# Side-chain swaps in an antibody Fv modelled against a Sporosarcina spore coat protein

The starting design is an antibody Fv that sits mainly on loops of its target, a CotY/CotZ family spore coat protein from Sporosarcina.

Target: MNSCCICKEMEKLLEEQKLLENFGKDCRYLQLPKKMDTIPFMLVSTDKFSNFQAIYNKGLTPFFRIESLIPSTCCAKLRLLKPSNLYGRYTNCVSELYALQKTDVCIYVNICCFIAIEPLAPQFVDRTPPFIEVKV

Starting design: VH: QVQLVQSGAEVKKPGASVKVSCRASGYTFTRHQIHWVRQAPGQGLEWMGWSAPLLGKTNYTQKFQGRVTLTTDTSINTAYMELSRLRPDDTAVYYCARELNGPEFGPAFDPWGQGTLVTVSS VL: QSVLTQPPSASGSPGQSVTISCTGTSNDVVLYQDISWYQHHPGKAPKLMIYEDSKRPSGVPDRFSGSKSGNTASLTVSGLQAEDEADYYCNSAADSRTAVFGGGTKLTVL

A model of the two together, with the target as the first chain:
Amino acid sequence: MNSCCICKEMEKLLEEQKLLENFGKDCRYLQLPKKMDTIPFMLVSTDKFSNFQAIYNKGLTPFFRIESLIPSTCCAKLRLLKPSNLYGRYTNCVSELYALQKTDVCIYVNICCFIAIEPLAPQFVDRTPPFIEVKV
Amino acid sequence: QVQLVQSGAEVKKPGASVKVSCRASGYTFTRHQIHWVRQAPGQGLEWMGWSAPLLGKTNYTQKFQGRVTLTTDTSINTAYMELSRLRPDDTAVYYCARELNGPEFGPAFDPWGQGTLVTVSS
Amino acid sequence: QSVLTQPPSASGSPGQSVTISCTGTSNDVVLYQDISWYQHHPGKAPKLMIYEDSKRPSGVPDRFSGSKSGNTASLTVSGLQAEDEADYYCNSAADSRTAVFGGGTKLTVL
């Protein structure tokens, strides 16, 4: 059973994500101000050294959450994350990124088709952009 | 009430520069981007660029790269558009506009300033 | 060529309905974008009439409505009144960091 190096790294990311997720499920002395359950990431494709993007509704997103991985085949189920800036406007640019919202869209990929995993801060996930006005 | 009040009309010669001001009131200036749009005589609206006062970031169309400078002064809630090396075809009414927050997949502008006529003639 | 195409003019009689179209040259500018609409009376600031394809800001009468089908957005003015005579512009993001306006439509009330 030969796993590529990216697949082994994705296994590690999934394990760390599970530790992060489980941290907030029990009575603990340390209380974090926000419960975090996701290590978001991007993938770099082999053919153009560019971020892989998938379609969500009106836009492309390069941002994912791993939901599951089959180590023997390195097939991963990825949840698409919808990116926005601090004004609530869609952006697929990391330099403008403020929030990543979990979507109900998942895709299946062969992780070994990628050459790099670029992790992002868990604090982005389910973060509310601060400058959205609430209408009554 | 939310307002954008712009500086008065300007007459300039070709090769000069103009700096139009846009003073904001009635909202938190640093929480919104400010856009600049112009309208030449007999023409439609032409988007020029935006400033983000909180972050000090700007963006412009390629057409204005090297000639336009967008700045803000957060101490007086004012945005500025400076256009250099003026040409007669830069004659237009220049507007500032505040971008609404919340719209996800496209900008919306409310309110707009009253406009500043810049005339460039020899 | 403009990436957002509007008819140069439209007209209607008082009390009637008029629809102004805004068609993108590609799906990136209408189908996959939220469209806003602006009313511009000569000598005044443009006014936001519709945002996010169909939402009205506070103070805009409900006789102004927006819709979208495929790569064409539409502004409909029902119950046409004399003060509705103006130029109307659609607007879209050209990409995540830029914007573009349609060429404008002059609405005449007969």

Numbering is sequential along each chain. Every structure and every effect on binding reported here comes from computation, not experiment.

Heavy-chain CDR-H3 lies along target Y87 to Y90. Heavy-chain G102 and E104 pair with that backbone, while heavy-chain E99 and E104 form salt bridges with target R89 and K82, respectively. Heavy-chain R31, L54 and N101 gather around target F131. Light-chain D34 and D53 pair with target K58, and light-chain R97 with target E96.

Each variant is compared with its parent, the best design up to that point.

## 1. Heavy-chain R31→E/P103→T

R31→E/P103→T is predicted to stabilize the complex and becomes the parent. Heavy-chain position 31 rests against target F131 with either charge, and position 103 still only grazes the target. Heavy-chain N101 gains packing against target I132, which may help, but neither swap can be credited alone.

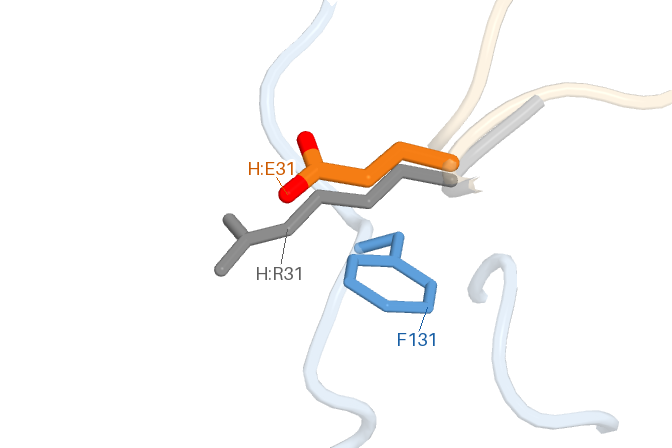
Heavy-chain R31→E beside target F131, with the old side chain gray, the new one orange and the target blue. Here and below, any dashes link polar atoms that lie close in one sampled model; some don't hold up in repeat predictions, and the text doesn't count them.

## 2. Heavy-chain A52→V/L100→M

A52→V/L100→M is predicted to destabilize the complex and is dropped. The larger valine reaches target Y87, but methionine loses the leucine's hold on target V136. That loss may outweigh the added packing.

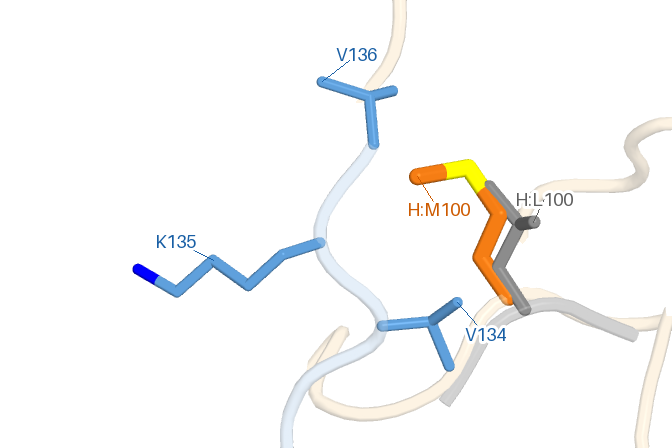
Heavy-chain L100→M with target V134, K135 and V136.

## 3. Heavy-chain L55→P/light-chain P57→A

Together, L55→P/P57→A is predicted to destabilize the complex, so the parent stays. Heavy-chain position 55 now only brushes target L86, and light-chain position 57 lets go of target V136. Reduced nonpolar contact at either site could account for the result.

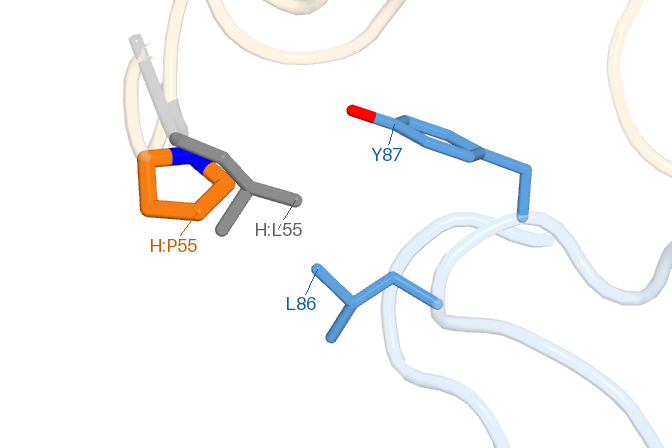
Heavy-chain L55→P with target L86 and Y87.

## 4. Heavy-chain Q33→R

The single swap Q33→R is predicted to stabilize the complex and is carried forward. Arginine keeps the glutamine's packing against target Y87 and reaches target E96 to form a salt bridge. Light-chain hydrogen bonds also shift, with new ones to target R89, T91 and E96. These gains appear to outweigh some lost contacts and the nearby positive charge of target R89.

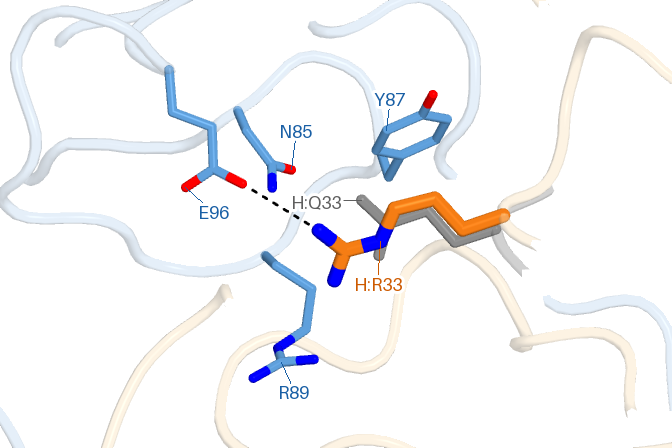
Heavy-chain Q33→R with target N85, Y87, R89 and E96.

## 5. Heavy-chain G102→Y/D110→F

G102→Y/D110→F is predicted to stabilize the complex, and both swaps are kept. Tyrosine preserves the glycine's backbone hydrogen bond to target Y87, packs against target Y87, G88, P129, F131 and E133, and hydrogen-bonds to the F131 backbone. It thus bridges two target loops. Phenylalanine lies against target V136, which aspartate hardly reached.

Either swap could contribute by burying more surface. The gain comes although heavy-chain R33 loses its salt bridge to target E96.

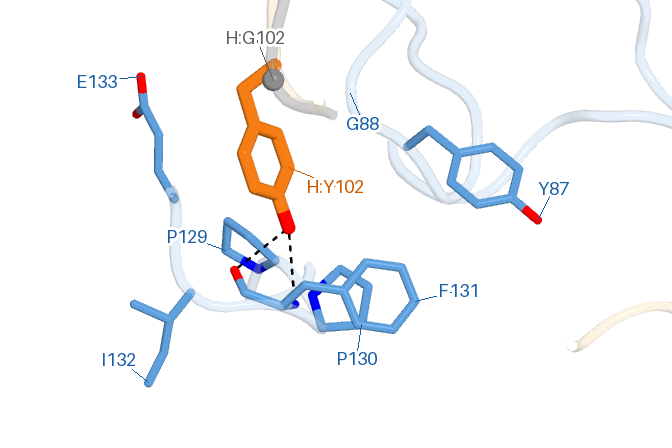
Heavy-chain G102→Y with target Y87, G88 and P129 to E133.

## 6. Heavy-chain P107→D/light-chain S96→R

P107→D/S96→R is predicted to destabilize the complex greatly and is discarded. In the parent, heavy-chain P107 lies against target R89 and light-chain S96 hydrogen-bonds to target E96. The new charges look complementary, but the variant cannot be placed reliably, so its contacts are unknown. Losing proline may alter the shape of CDR-H3, or arginine may be too bulky.

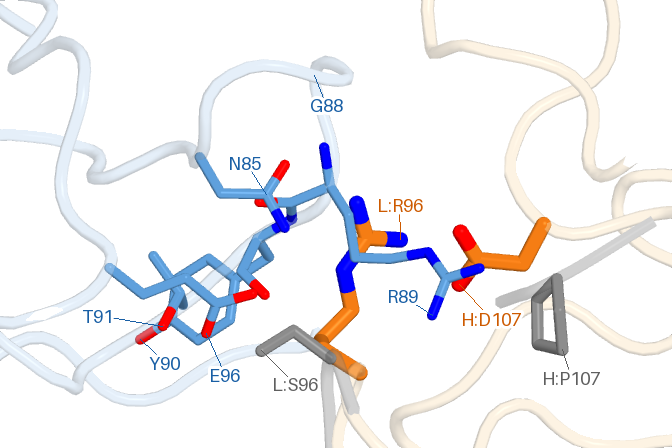
Heavy-chain P107→D/light-chain S96→R overlaid on the parent's pose, near target R89, T91 and E96.

## 7. Heavy-chain F110→D/light-chain D34→E

Predicted stability falls with F110→D/D34→E, and the parent is retained. The restored heavy-chain aspartate still meets target V136, though a carboxylate probably suits that nonpolar side chain less than a ring does. Light-chain E34 keeps the salt bridge to target K58 and adds packing. The contacts alone do not explain the decline.

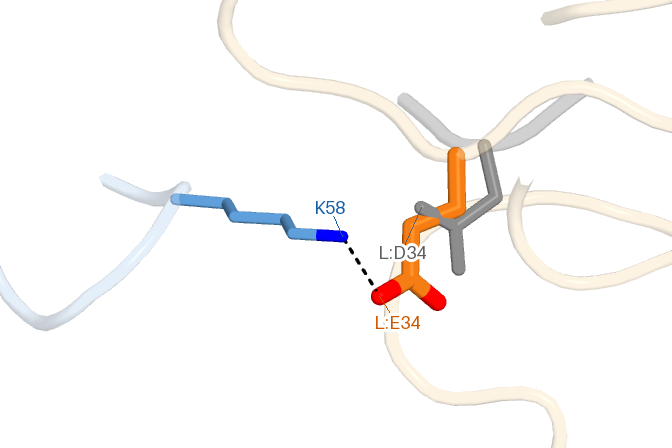
Light-chain D34→E with target K58.

## 8. Heavy-chain L100→F

On its own, L100→F is predicted to destabilize the complex severely and is not kept. Both residues contact target V136, but heavy-chain Y102 now loses its packing against target Y87 and P129 and its hydrogen bond to target F131. The bulkier ring seems to displace this part of CDR-H3, at a cost that new contacts elsewhere do not repay.

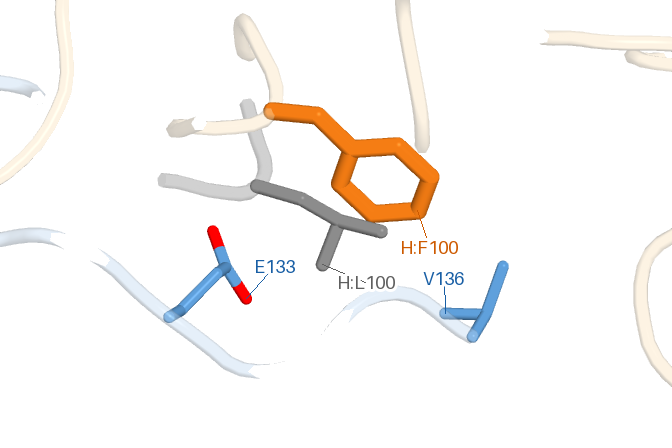
Heavy-chain L100→F with target E133 and V136.

## 9. Heavy-chain E31→R/Y102→G

The double reversion E31→R/Y102→G is predicted to destabilize the complex, leaving the parent in place. Heavy-chain position 31 still touches target F131. Glycine keeps the backbone bond to target Y87 but gives up the tyrosine's packing across both loops. This is the likelier cause, although the swaps are not separated.

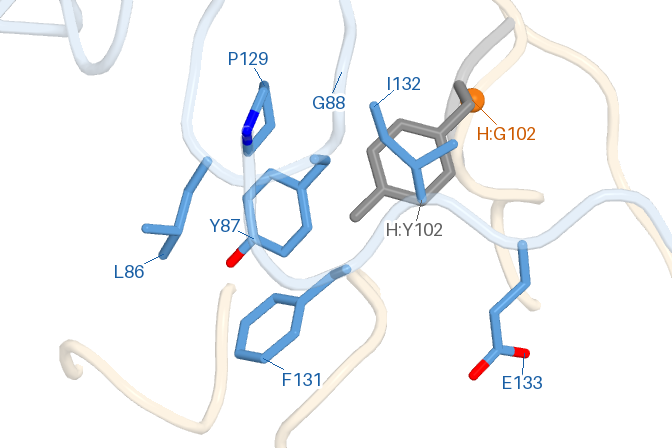
Heavy-chain Y102→G with target Y87, G88, P129, F131 and E133.

## 10. Heavy-chain R33→S/E104→T

A large destabilization is predicted for R33→S/E104→T, which is set aside. Serine is too short to keep the arginine's packing against target Y87. Threonine retains the backbone pairing with target Y90 and bonds to the target G88 backbone, but the salt bridge to target K82 disappears. Either loss could matter.

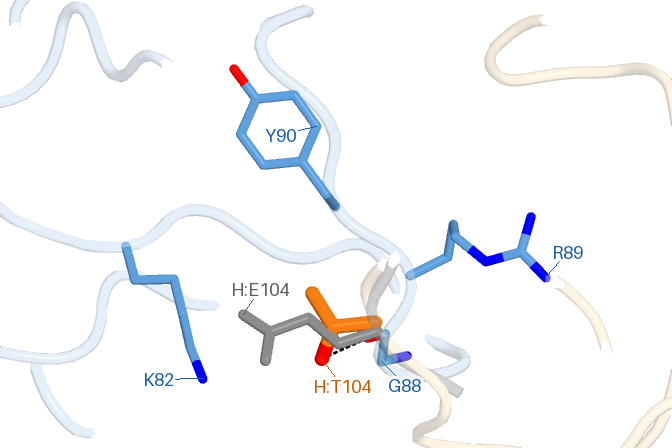
Heavy-chain E104→T with target K82, G88, R89 and Y90.

## 11. Heavy-chain N101→P/E104→N

N101→P/E104→N is predicted to destabilize the complex strongly, so the parent stands. Proline largely withdraws from target Y87 and may strain the loop, where heavy-chain T103 loses its backbone hydrogen bond to target R89. Asparagine adds backbone bonds but offers target K82 only a hydrogen bond in place of the salt bridge. Together with variant 10, this suggests that the negative charge matters, though neither variant isolates it.

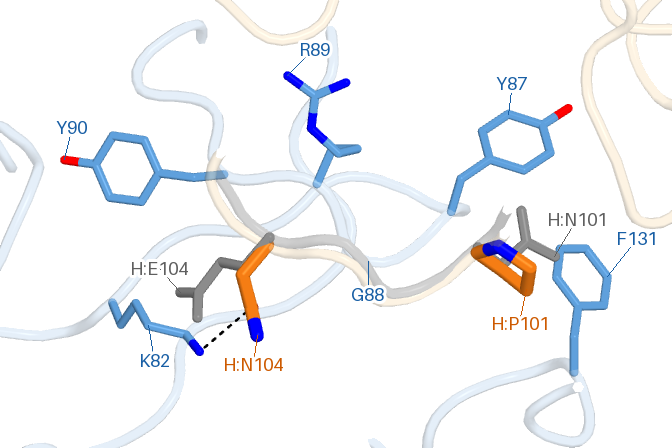
Heavy-chain N101→P/E104→N with target K82, Y87 to Y90 and F131.

## 12. Heavy-chain F105→L/F110→Y

F105→L/F110→Y is predicted to destabilize the complex and is not adopted. Leucine still contacts target K58 and Y90 and adds G59, while tyrosine stays against target V136. The contacts offer no clear cause, although heavy-chain E104 no longer packs against target Y90.

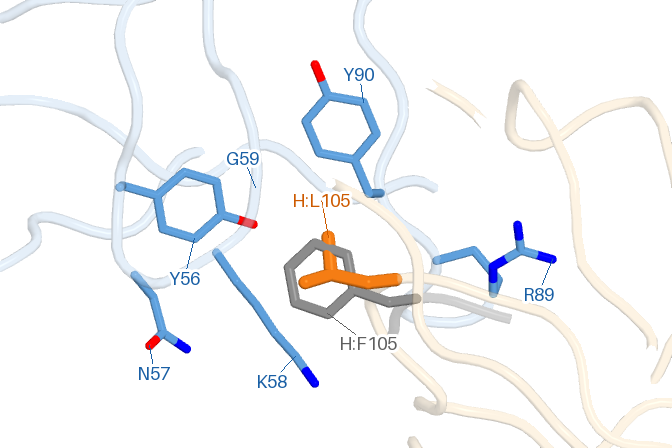
Heavy-chain F105→L with target Y56 to G59, R89 and Y90.

## 13. Heavy-chain G106→N

G106→N alone is predicted to destabilize the complex sharply and is dropped. The glycine only skims target R89, and the variant has no dependable placement. Glycine may permit a backbone turn or close approach that asparagine cannot.

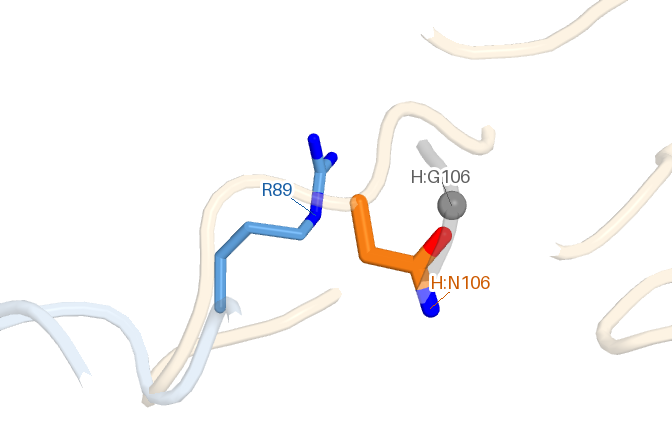
Heavy-chain G106→N overlaid on the parent's pose, beside target R89.

## 14. Light-chain L31→F

L31→F leaves predicted stability essentially unchanged, and the parent stays. Neither side chain makes lasting contact with the target here, consistent with a peripheral position.

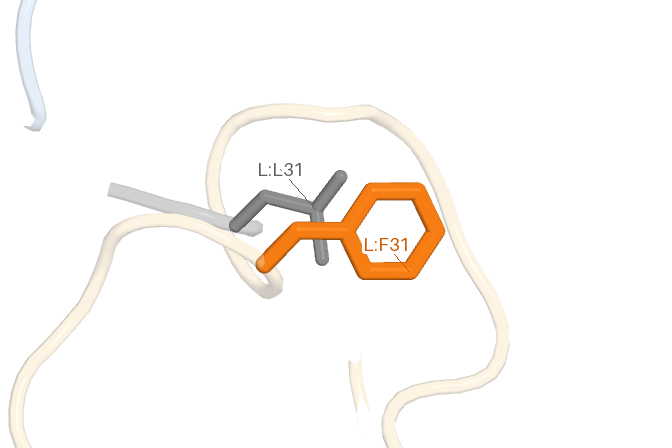
Light-chain L31→F, with no target residue near enough to draw.

## 15. Light-chain Y32→I/S58→N

Y32→I/S58→N is predicted neither to stabilize nor to destabilize the complex appreciably and is not kept. Isoleucine gives up most of the tyrosine's contact with target K58, while asparagine keeps the backbone bond to target V136 and adds packing there. The effects may be small or may cancel.

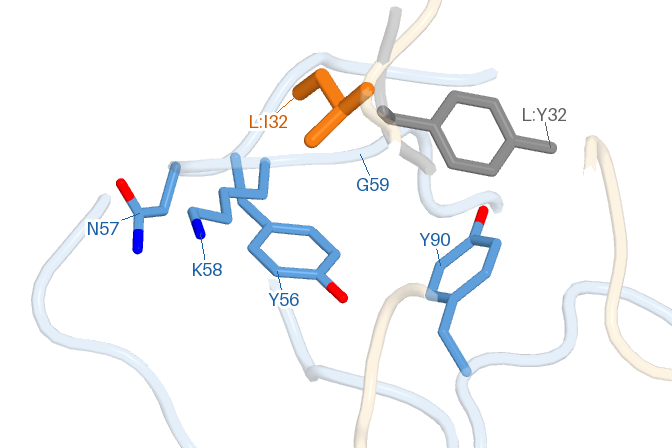
Light-chain Y32→I with target Y56 to G59 and Y90.

## 16. Light-chain L31→F/S58→T

With L31→F/S58→T, the complex is predicted to be about as stable as with the parent, which is retained. Phenylalanine now reaches target L60, and threonine keeps the backbone pairing with target V136 while adding a hydrogen bond to that backbone. Extra contacts at these edges appear to bring little.

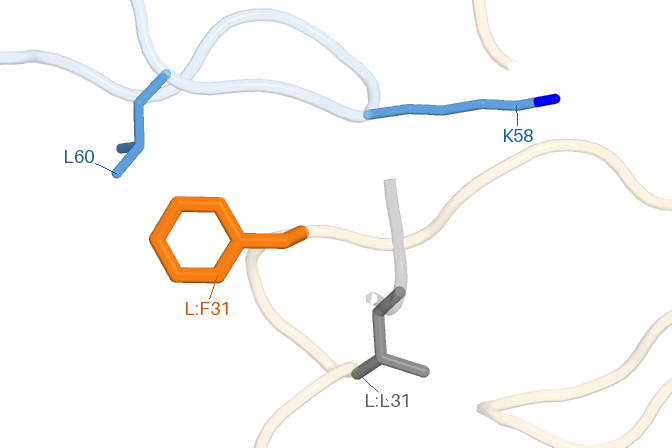
Light-chain L31→F with target K58 and L60.

## Final design and what the target favors

The best design is variant 5, which carries heavy-chain R31→E/Q33→R/G102→Y/P103→T/D110→F with an unchanged light chain. Its complex is modelled with confidence and predicted to be far more stable than the starting one.

Final design: VH: QVQLVQSGAEVKKPGASVKVSCRASGYTFTEHRIHWVRQAPGQGLEWMGWSAPLLGKTNYTQKFQGRVTLTTDTSINTAYMELSRLRPDDTAVYYCARELNYTEFGPAFFPWGQGTLVTVSS VL: QSVLTQPPSASGSPGQSVTISCTGTSNDVVLYQDISWYQHHPGKAPKLMIYEDSKRPSGVPDRFSGSKSGNTASLTVSGLQAEDEADYYCNSAADSRTAVFGGGTKLTVL

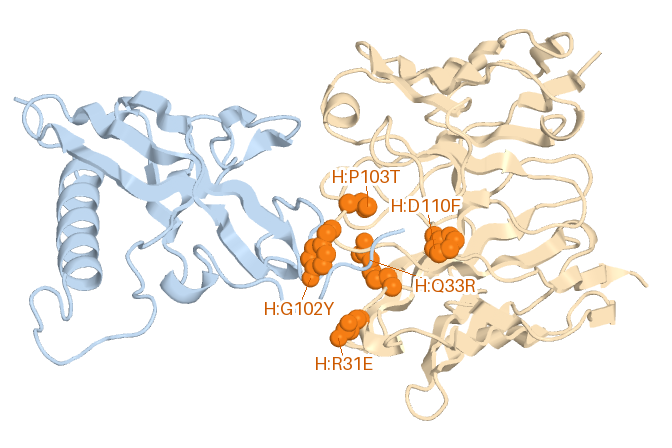
The final complex, with the target pale blue, the binder pale orange and side chains that differ from the start as orange spheres.

The predictions favor an interface carried by heavy-chain CDR-H3, with its backbone paired to target Y87 and Y90. The preferred loop has tyrosine at 102 between the target's Y87 and F131 loops, an acid at 104 facing target K82, phenylalanine at 105 against target K58 and Y90, and nonpolar L100 and F110 at target V136. Most of these preferences are inferred from paired swaps. Arginine at heavy-chain 33, against target Y87, is favored over glutamine on its own. Acids at heavy-chain 99 and light-chain 34 and 53 complement target R89 and K58, although no variant removes their charge.

The predictions disfavor phenylalanine at heavy-chain 100 and asparagine in place of heavy-chain G106, both probably because they disturb the loop's shape. Less directly, they argue against neutralizing heavy-chain E104, shortening heavy-chain R33, and adding or removing proline at heavy-chain 55, 101 or 107. The swaps tried at light-chain 31, 32 and 58 are tolerated but offer no predicted gain.